# A helical minibinder against ribonuclease VapC

The starting design is a 92-residue helical minibinder that lays its helices 1 and 3 against ribonuclease VapC from Pseudomonadota.

Target sequence: MIVDTSIIVALAAREASCVWIHRAFEAHPHERLRMSWVNIAEAGMVLERATGGASVELEGALRALGVEALEVDFQILGAAIGARSRFPLNFGDCFAYAHASLRREPLMTLDEDFLSSDLQTVVHPKRWPVAERVSARKPARRKLPR

Starting binder: QFFIRNMRLLIFLLEGFLKMFEKKKDDDDDDDDDDDEDLIEEVKELLKEIKDLYDDVENNPDDFDPDDIPDEIPDLFDKFINFKDKFYDKLQ

The two are predicted to dock like this:
């Protein structure tokens, strides 16, 4: 699963959307989390402007989630450039799009602009209203004594 | 694996909230607000519960079935939601 700048900023800053993000991660328990270095850098710049001490909170959020950083190669760069002309995506969003598209992975984001893209799966509050506990009925617990 | 990540995330979030309250407490303007003291104590209790569970899982990995979510995790998450709602209401 690809996460974008908005997810990491919200967690690092402990914004109100952390409740939705936590529930969304519960609904995707086996997904390894991945993020572009472009979006990691953007998150750091946003947090530095907001708080003046971004590096500790950024690293803390990435470590808590076990995020794998993704490199940019010419295939990712080409997809990001193409996305800029095709969709209403800003610079950083184009790289999150490129990684999700080429890897065929879901993208988790708080940004509505991705809902106008051609990504197969966007995990977003408007498509995943997980304000309720995990969307399915909680699995029956095994109570067998052993 | 999956509930270990969720516990790490809850620990990270609650430690951040506790830091926010401790910085606010150093500002003498709000020393008389008993609701802040109650919220601080609730954060400390939740953080202790999650850390104790995390330590139990880490020290006894064979006692926990990854397909059988411990009852404490849904309960701790509900406590976190209630705490977060109280915290953001106090900030407005």
């Amino acid at each position: 699963m690809i996460v974008d700048t908005s997810i990491i900023v919200a967690l690092a800053a402990r914004e109100a959307s952390c409740v939705w993000i936590h529930r969304a991660f519960e609904a995707h328990p086996h997904e390894r989390l991945r993020m572009s270095w472009v979006n990691i850098a953007e998150a750091g710049m946003v947090l530095e402007r907001a708080t003046g001490g971004a590096s500790v909170e950024l690293e803390g959020a990435l470590r808590a989630l076990g995020v794998e950083a993704l490199e940019v190669d010419f295939q990712i760069l080409g997809a990001a450039i193409g996305a800029r002309s095709r969709f209403p995506l800003n610079f950083g969003d184009c790289f999150a799009y490129a990684h999700a598209s080429l890897r065929r992975e879901p993208l988790m984001t708080l940004d509505e602009d991705f809902l106008s893209s051609d990504l197969q799966t966007v995990v977003h509050p408007k498509r995943w209203p997980v304000a309720e506990r995990v969307s399915a009925r909680k699995p029956a617990r095994r109570k067998l004594p052993r | 694996q999956f509930f270990i990540r969720n516990m790490r995330l809850l620990i990270f979030l609650l430690e951040g909230f506790l830091k926010m309250f401790e910085k606010k407490k150093d500002d003498d303007d709000d020393d008389d607000d008993d609701d802040d003291e109650d919220l601080i104590e609730e954060v400390k209790e939740l953080l202790k519960e999650i850390k104790d569970l995390y330590d139990d899982v880490e020290n006894n990995p064979d006692d926990f079935d990854p397909d059988d979510i411990p009852d404490e995790i849904p309960d701790l998450f509900d406590k976190f939601i209630n705490f977060k709602d109280k915290f953001y209401d106090k900030l407005q």

All structures and binding effects here are inferred by computation, not observed.

Helix 1 supplies most of the interface. Binder Leu9, Phe12 and Leu13 cover a largely nonpolar patch flanked by target Arg14 and His22, while binder Arg5 hydrogen-bonds to the target backbone. Helix 3 runs alongside, over target Ala16, Val19 and Arg23.

Every change is in the binder, and each variant is compared with the reference, meaning the best design so far.

## Helix 1 near target Arg14 and Ala64

With Phe12→His/Phe17→Leu, predicted binding drops sharply. In the reference, Phe12 lies against target Ala12, Arg14, Gly60, Ala61 and Ala64, and Phe17 also leans on that arginine. Such small target residues leave room for a broad ring, and histidine is smaller and more polar. The variant cannot be placed reliably, and either change could be responsible.

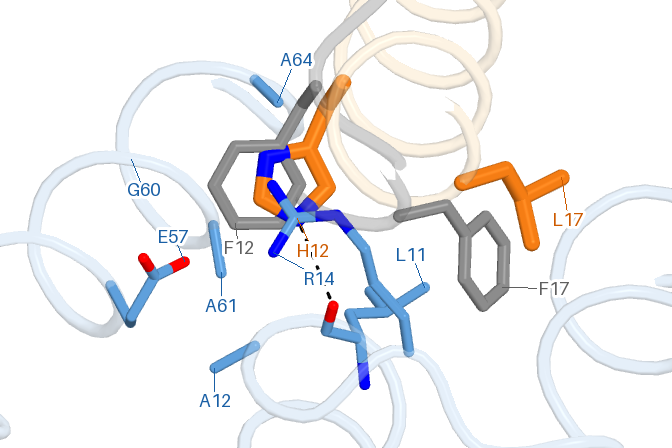
Phe12→His/Phe17→Leu near target Arg14, Gly60 and Ala64, with old side chains gray, new ones orange and target residues blue. Each close-up shows one of several predicted models, with close polar atoms joined by dashes; the text counts only contacts that most of the models share.

Phe12→Glu/Lys84→Asp is predicted to be very unfavorable for binding, and no dependable arrangement emerges. Glutamate would bring charge onto the nonpolar patch, while aspartate in helix 3 lacks the long carbon chain that Lys84 rests on target Ala16 and Val19.

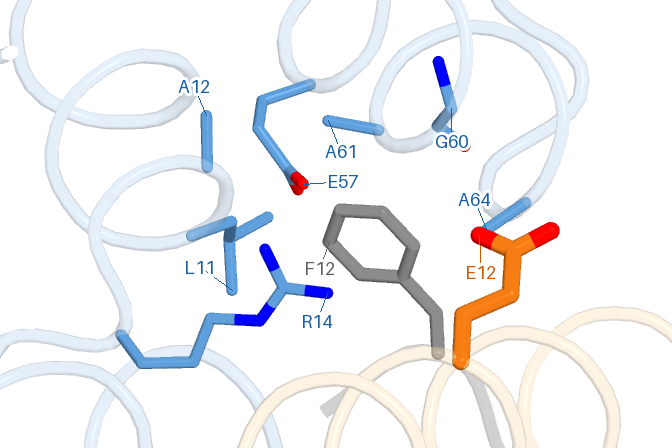
Phe12→Glu, overlaid on the reference pose, near target Ala12, Arg14 and Ala61.

When Phe12→Gln/Asp68→Trp is applied, contact with the target should weaken greatly. The binding mode becomes uncertain. Loop residue Asp68 only grazes target Arg142 in the reference, so trading the ring for a polar amide is the likelier cause.

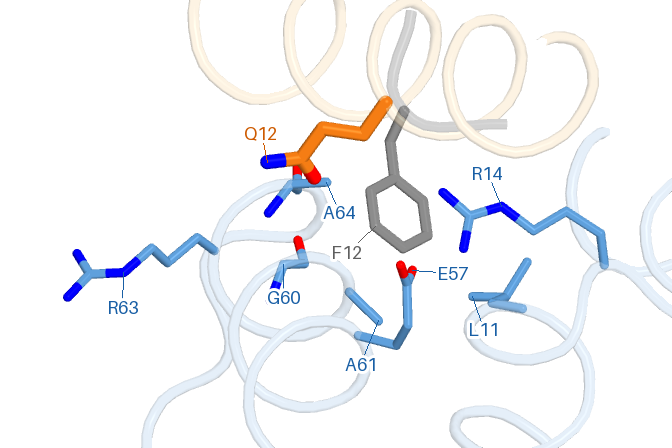
Phe12→Gln, overlaid on the reference pose, near target Arg14, Gly60 and Ala64.

Predicted affinity after Arg5→Lys/Phe12→Met/Phe77→Leu is much reduced, with no trustworthy placement. Conservative as they look, these changes remove the guanidinium that bonds to the backbone of target His28 and Glu31, the ring at position 12, and the ring lying against target His22 and Arg23. Their effects cannot be separated.

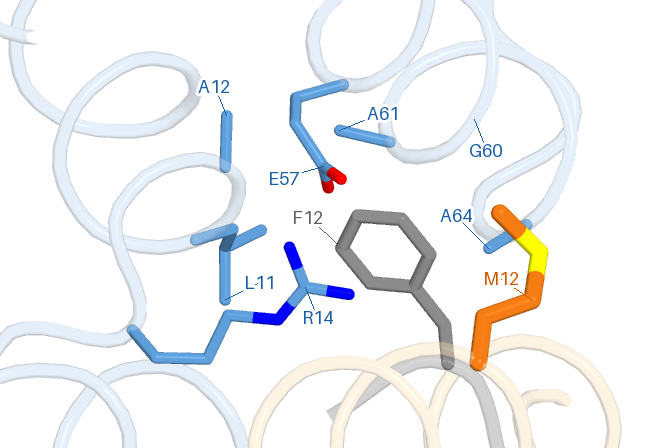
Phe12→Met, overlaid on the reference pose, near target Arg14, Ala61 and Ala64.

The Phe12→Leu/Asp78→Tyr variant is modelled as a far weaker binder, without a well-defined position. Leucine is hydrophobic but lacks a flat face, so shape may matter here. Tyrosine also cannot keep the salt bridge from Asp78 to target Arg133.

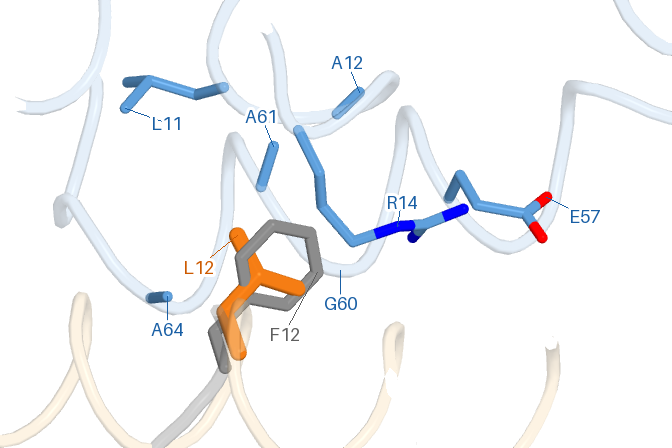
Phe12→Leu near target Ala12, Gly60 and Ala64.

Given Phe12→Gln/Ile69→Asp, expected binding falls steeply, and the placement is again unreliable. Ile69 has no lasting target contact in the reference, which points toward the lost ring, although aspartate could also disturb the binder's own loop.

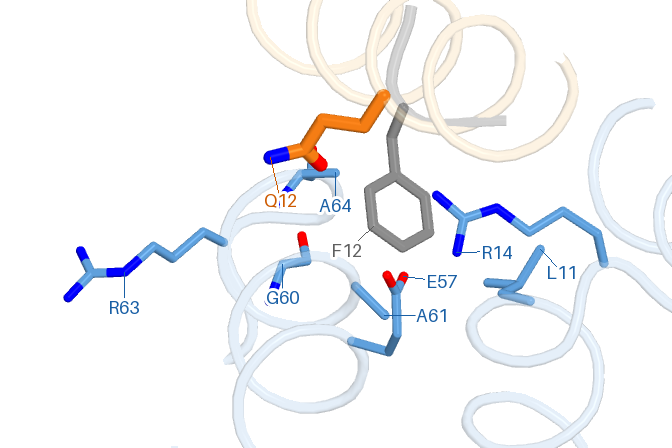
Phe12→Gln, superimposed on the reference pose, near target Leu11, Arg14 and Ala61.

## The N-terminus, the loop and helix 3

Phe2→Asn/Arg5→Glu/Asn6→Tyr is computed to be strongly unfavorable, leaving the complex unresolved. In the reference, Phe2 touches target Pro29 and Asn6 sits against target His22. Glutamate cannot donate Arg5's hydrogen bonds to backbone carbonyls, and tyrosine may crowd the histidine.

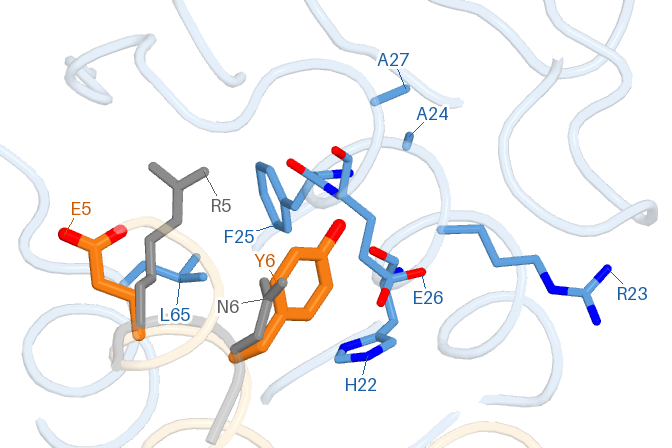
Arg5→Glu/Asn6→Tyr, overlaid on the reference pose, near target His22, Phe25 and Glu26.

With Asp68→Trp/Ile73→Arg, the interaction should weaken. Trp68 merely brushes target Arg141, and position 73 makes no consistent contact before or after, yet the binder shifts. Binder Asn6 and Phe77 leave target His22, and binder Met20 leaves target Arg14. New contacts, including binder Phe80 on His22 and an Asp85 salt bridge to target Arg133, apparently do not compensate.

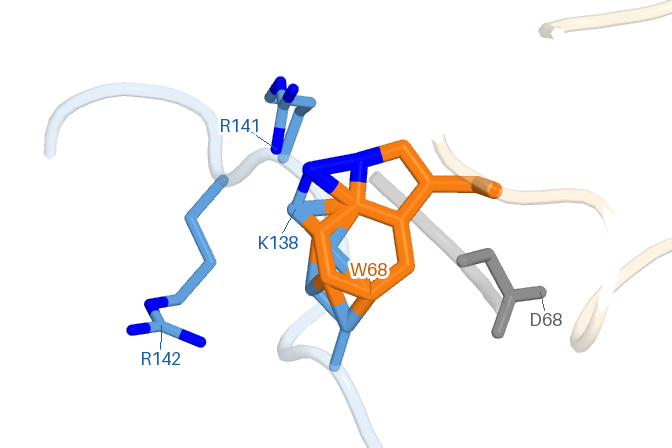
Asp68→Trp near target Lys138, Arg141 and Arg142.

Expected affinity after Gly16→Val/Tyr88→Lys is far lower, and no convincing pose is found. Gly16 just reaches target Arg14, where valine may not fit. Tyr88 covers target Glu15 and Ala16 and bonds to the backbone of Arg14 and Glu15, a combination lysine is unlikely to reproduce.

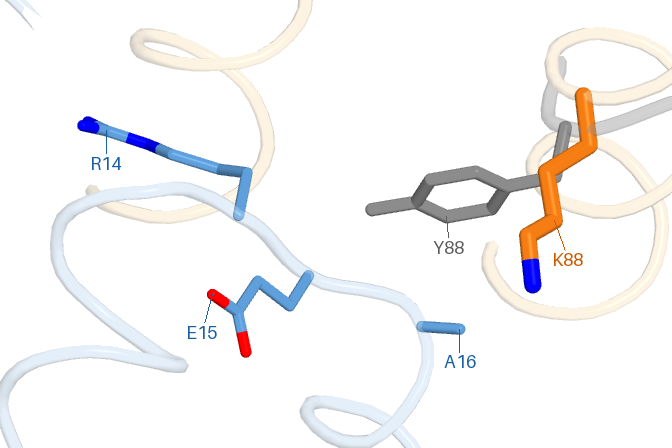
Tyr88→Lys, overlaid on the reference pose, beside target Arg14, Glu15 and Ala16.

The Phe2→Val/Lys84→Val variant is modelled as a stronger binder and becomes the reference. Val2 still touches target Pro29. Val84 gives up target Ala16 but keeps Val19, plausibly a better partner for a compact, uncharged side chain. Binder Phe80 also reaches Val19, and binder Asn6 trades its packing against target His22 for a hydrogen bond from its own backbone. Neither change can be credited alone.

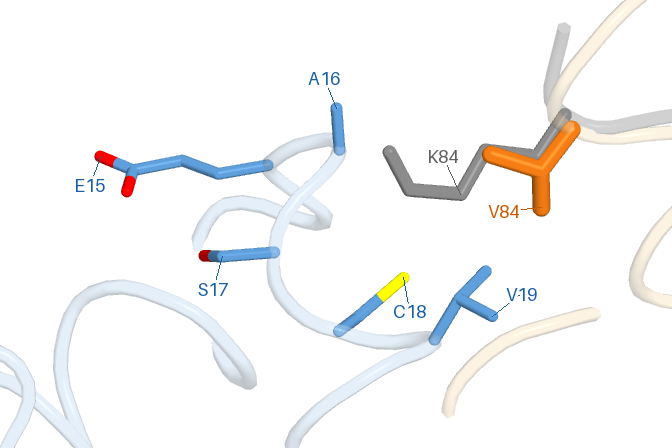
Lys84→Val near target Ala16, Cys18 and Val19.

## Helix 1 across target Leu11, His22 and Ala64

Given Leu9→Arg/Asp68→Leu/Glu72→Gln, predicted binding plunges, and the binder has no dependable placement. Leu9 nestles among target Leu11, His22, Phe25 and Leu65, while the other positions stay clear of the target. Burying a charge in that pocket is the probable cost.

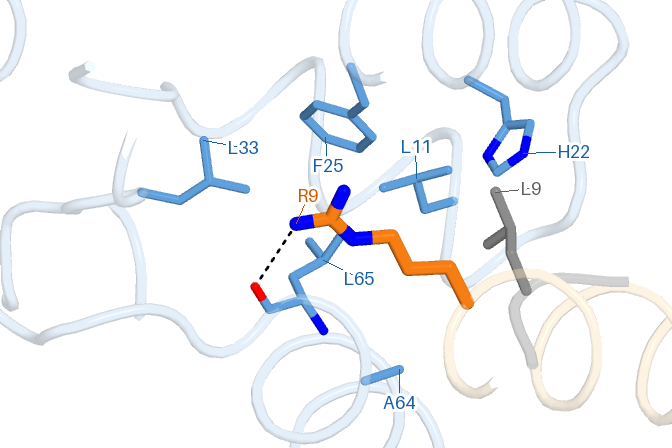
Leu9→Arg among target Leu11, His22, Phe25 and Leu65.

Phe12→Ala/Leu13→Asn/Glu72→Gln is predicted to be highly unfavorable, and its pose is uncertain. Alanine removes the ring, and asparagine puts a polar group where Leu13 meets target Leu11, Arg14 and Cys18. Much of the interface's nonpolar center is presumably lost.

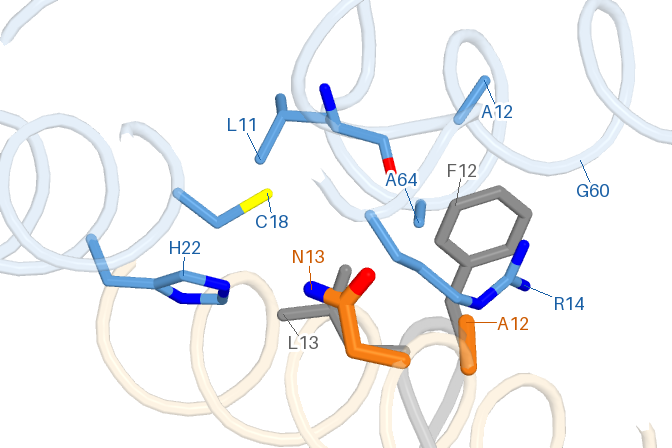
Phe12→Ala/Leu13→Asn near target Leu11, Arg14 and Cys18.

When Arg5→Gln/Leu10→Ala/Leu13→Met is applied, contact should weaken substantially. Gln5 retains target Leu65 but loses Leu33 and the backbone hydrogen bonds to Phe25, His28 and Glu31. Ala10 no longer reaches target His22, although Met13 does, while keeping leucine's partners. The binder shifts, pulling its Phe77 off target His22 and Arg23 and bringing its Asp78 near the like-charged target Glu26.

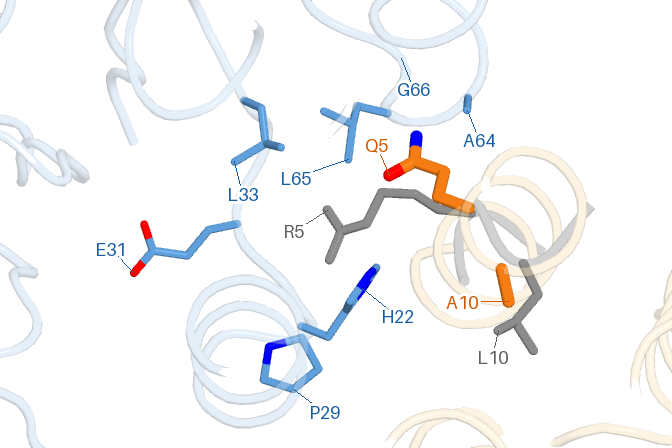
Arg5→Gln/Leu10→Ala near target His22, Glu31 and Leu65.

Computed affinity after Leu9→Ile/Leu13→Ile is greatly reduced. Ile9 loses target Leu11 and Ile13 loses target Arg14, while their other contacts survive. Isoleucine matches leucine in size but branches nearer the backbone, so this surface seems sensitive to shape as well as hydrophobicity.

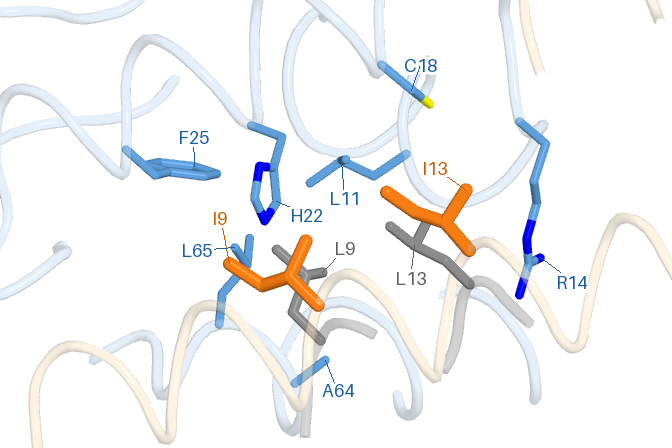
Leu9→Ile/Leu13→Ile near target Leu11, Arg14 and Phe25.

The Leu13→Trp/Phe77→Val variant is, as modelled, a much weaker binder. Trp13 keeps leucine's partners, and Val77 keeps target His22 and Arg23 while adding Glu26. Binder Asn6 loses its bond to His22 and binder Phe80 leaves target Val19, but binder Asp75 gains a salt bridge to target Arg133. These contacts do not explain so large a decline.

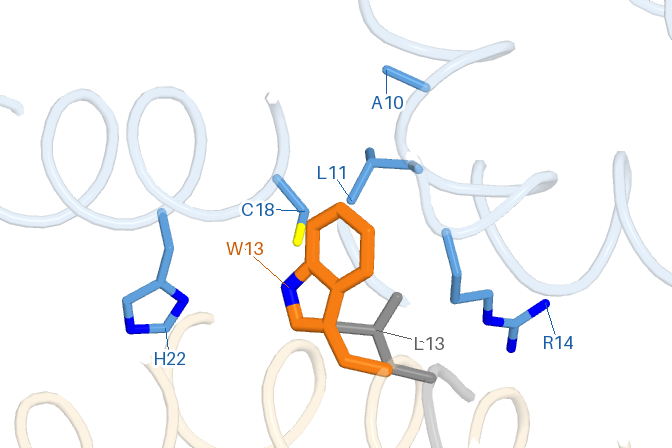
Leu13→Trp near target Leu11, Arg14 and Cys18.

With Arg8→Leu/Asp68→Glu, predicted binding stays about level, and the reference is kept. Arg8 rests on target Ala64 and bonds to its backbone, whereas Leu8 only skims it. Position 68 remains out of contact, and binder Phe77 picks up target Val19. The Arg8 bond therefore looks dispensable.

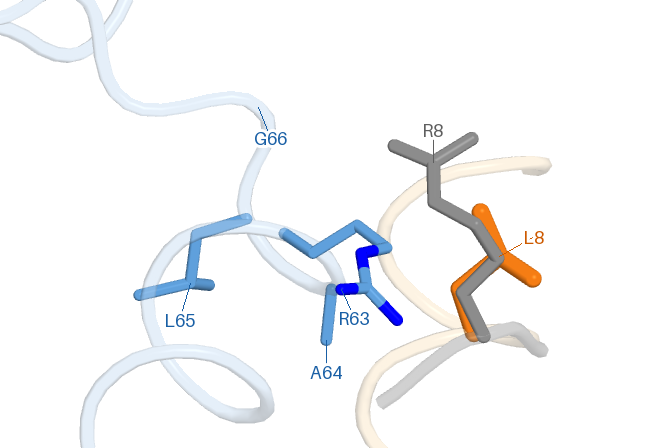
Arg8→Leu near target Arg63, Ala64 and Leu65.

Phe12→Glu/Phe17→Asn is computed to be very unfavorable, with no credible pose. Both rings flank target Arg14 in the reference, and Phe17 also touches target Cys18. Glutamate could in principle pair with the arginine, but this site appears to prefer nonpolar cover.

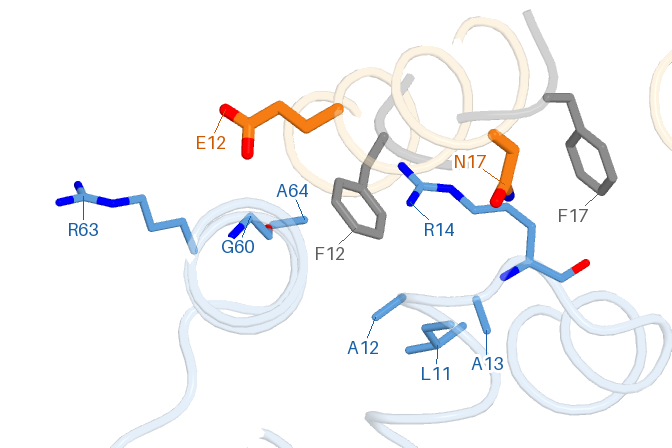
Phe12→Glu/Phe17→Asn, overlaid on the reference pose, near target Ala12, Arg14 and Gly60.

## Helix 3 along target Val19

When Ile81→Val/Asp89→Asn is applied, contact should strengthen, and this variant becomes the reference. Val81 holds target Val19 as isoleucine does, position 89 stays off the target, and binder Asn6 regains its packing against target His22. The smaller side chain may let the helices settle closer, but the contacts do not establish a cause.

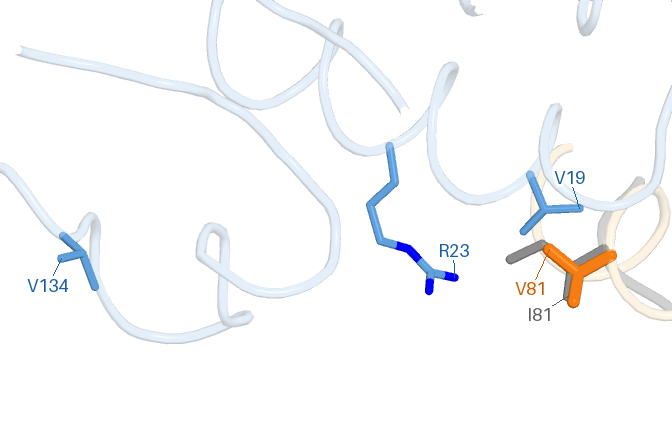
Ile81→Val near target Val19 and Arg23.

Predicted affinity after Pro74→Ser/Asp85→Glu/Gln92→Asn is improved, and these changes are carried forward. None of these positions holds a steady target contact before or after, so the benefit is probably indirect, perhaps from removing a proline from helix 3. Binder Asn6 exchanges its backbone hydrogen bond for side-chain bonds to target His22 and also reaches target Phe25, while binder Phe80 leaves target Cys18.

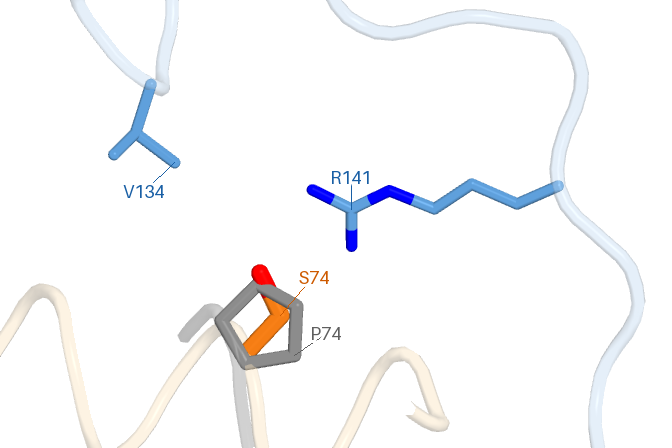
Pro74→Ser near target Val134 and Arg141, with the previous binder overlaid on the new pose.

## The complete interface

The best design overall carries Phe2→Val/Pro74→Ser/Ile81→Val/Lys84→Val/Asp85→Glu/Asp89→Asn/Gln92→Asn. It is predicted to bind far better than the start, through a confidently modelled interface.

Final binder: QVFIRNMRLLIFLLEGFLKMFEKKKDDDDDDDDDDDEDLIEEVKELLKEIKDLYDDVENNPDDFDPDDIPDEISDLFDKFVNFVEKFYNKLN

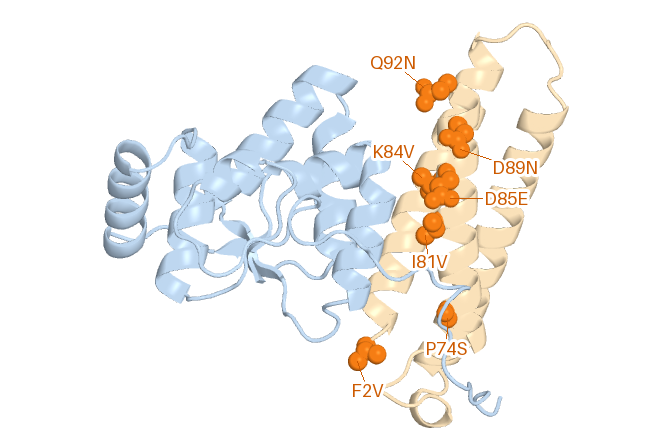
The final complex, with the target pale blue, the binder pale orange and side chains that differ from the start as orange spheres.

The predictions favor an intact nonpolar face on binder helix 1. That means phenylalanine at 12 over the target's alanine and glycine patch, leucines at 9 and 13 around target Leu11, and Phe17 beside target Arg14. Every variant replacing one of these is predicted to be far worse, although each carries more than one change.

Around that core, they favor binder Arg5 bonding to the target backbone, Asn6, Leu10 and Phe77 against target His22, and Tyr88 over target Glu15 and Ala16. Small hydrophobic side chains at binder positions 81 and 84 suit target Val19, and positions 2 and 8 look more tolerant.

The predictions argue against charged or polar groups in the core, against shrinking its rings, and against assuming that any hydrophobic residue can replace leucine. Positions outside the interface also deserve care, since changes there can shift the modelled binding in either direction.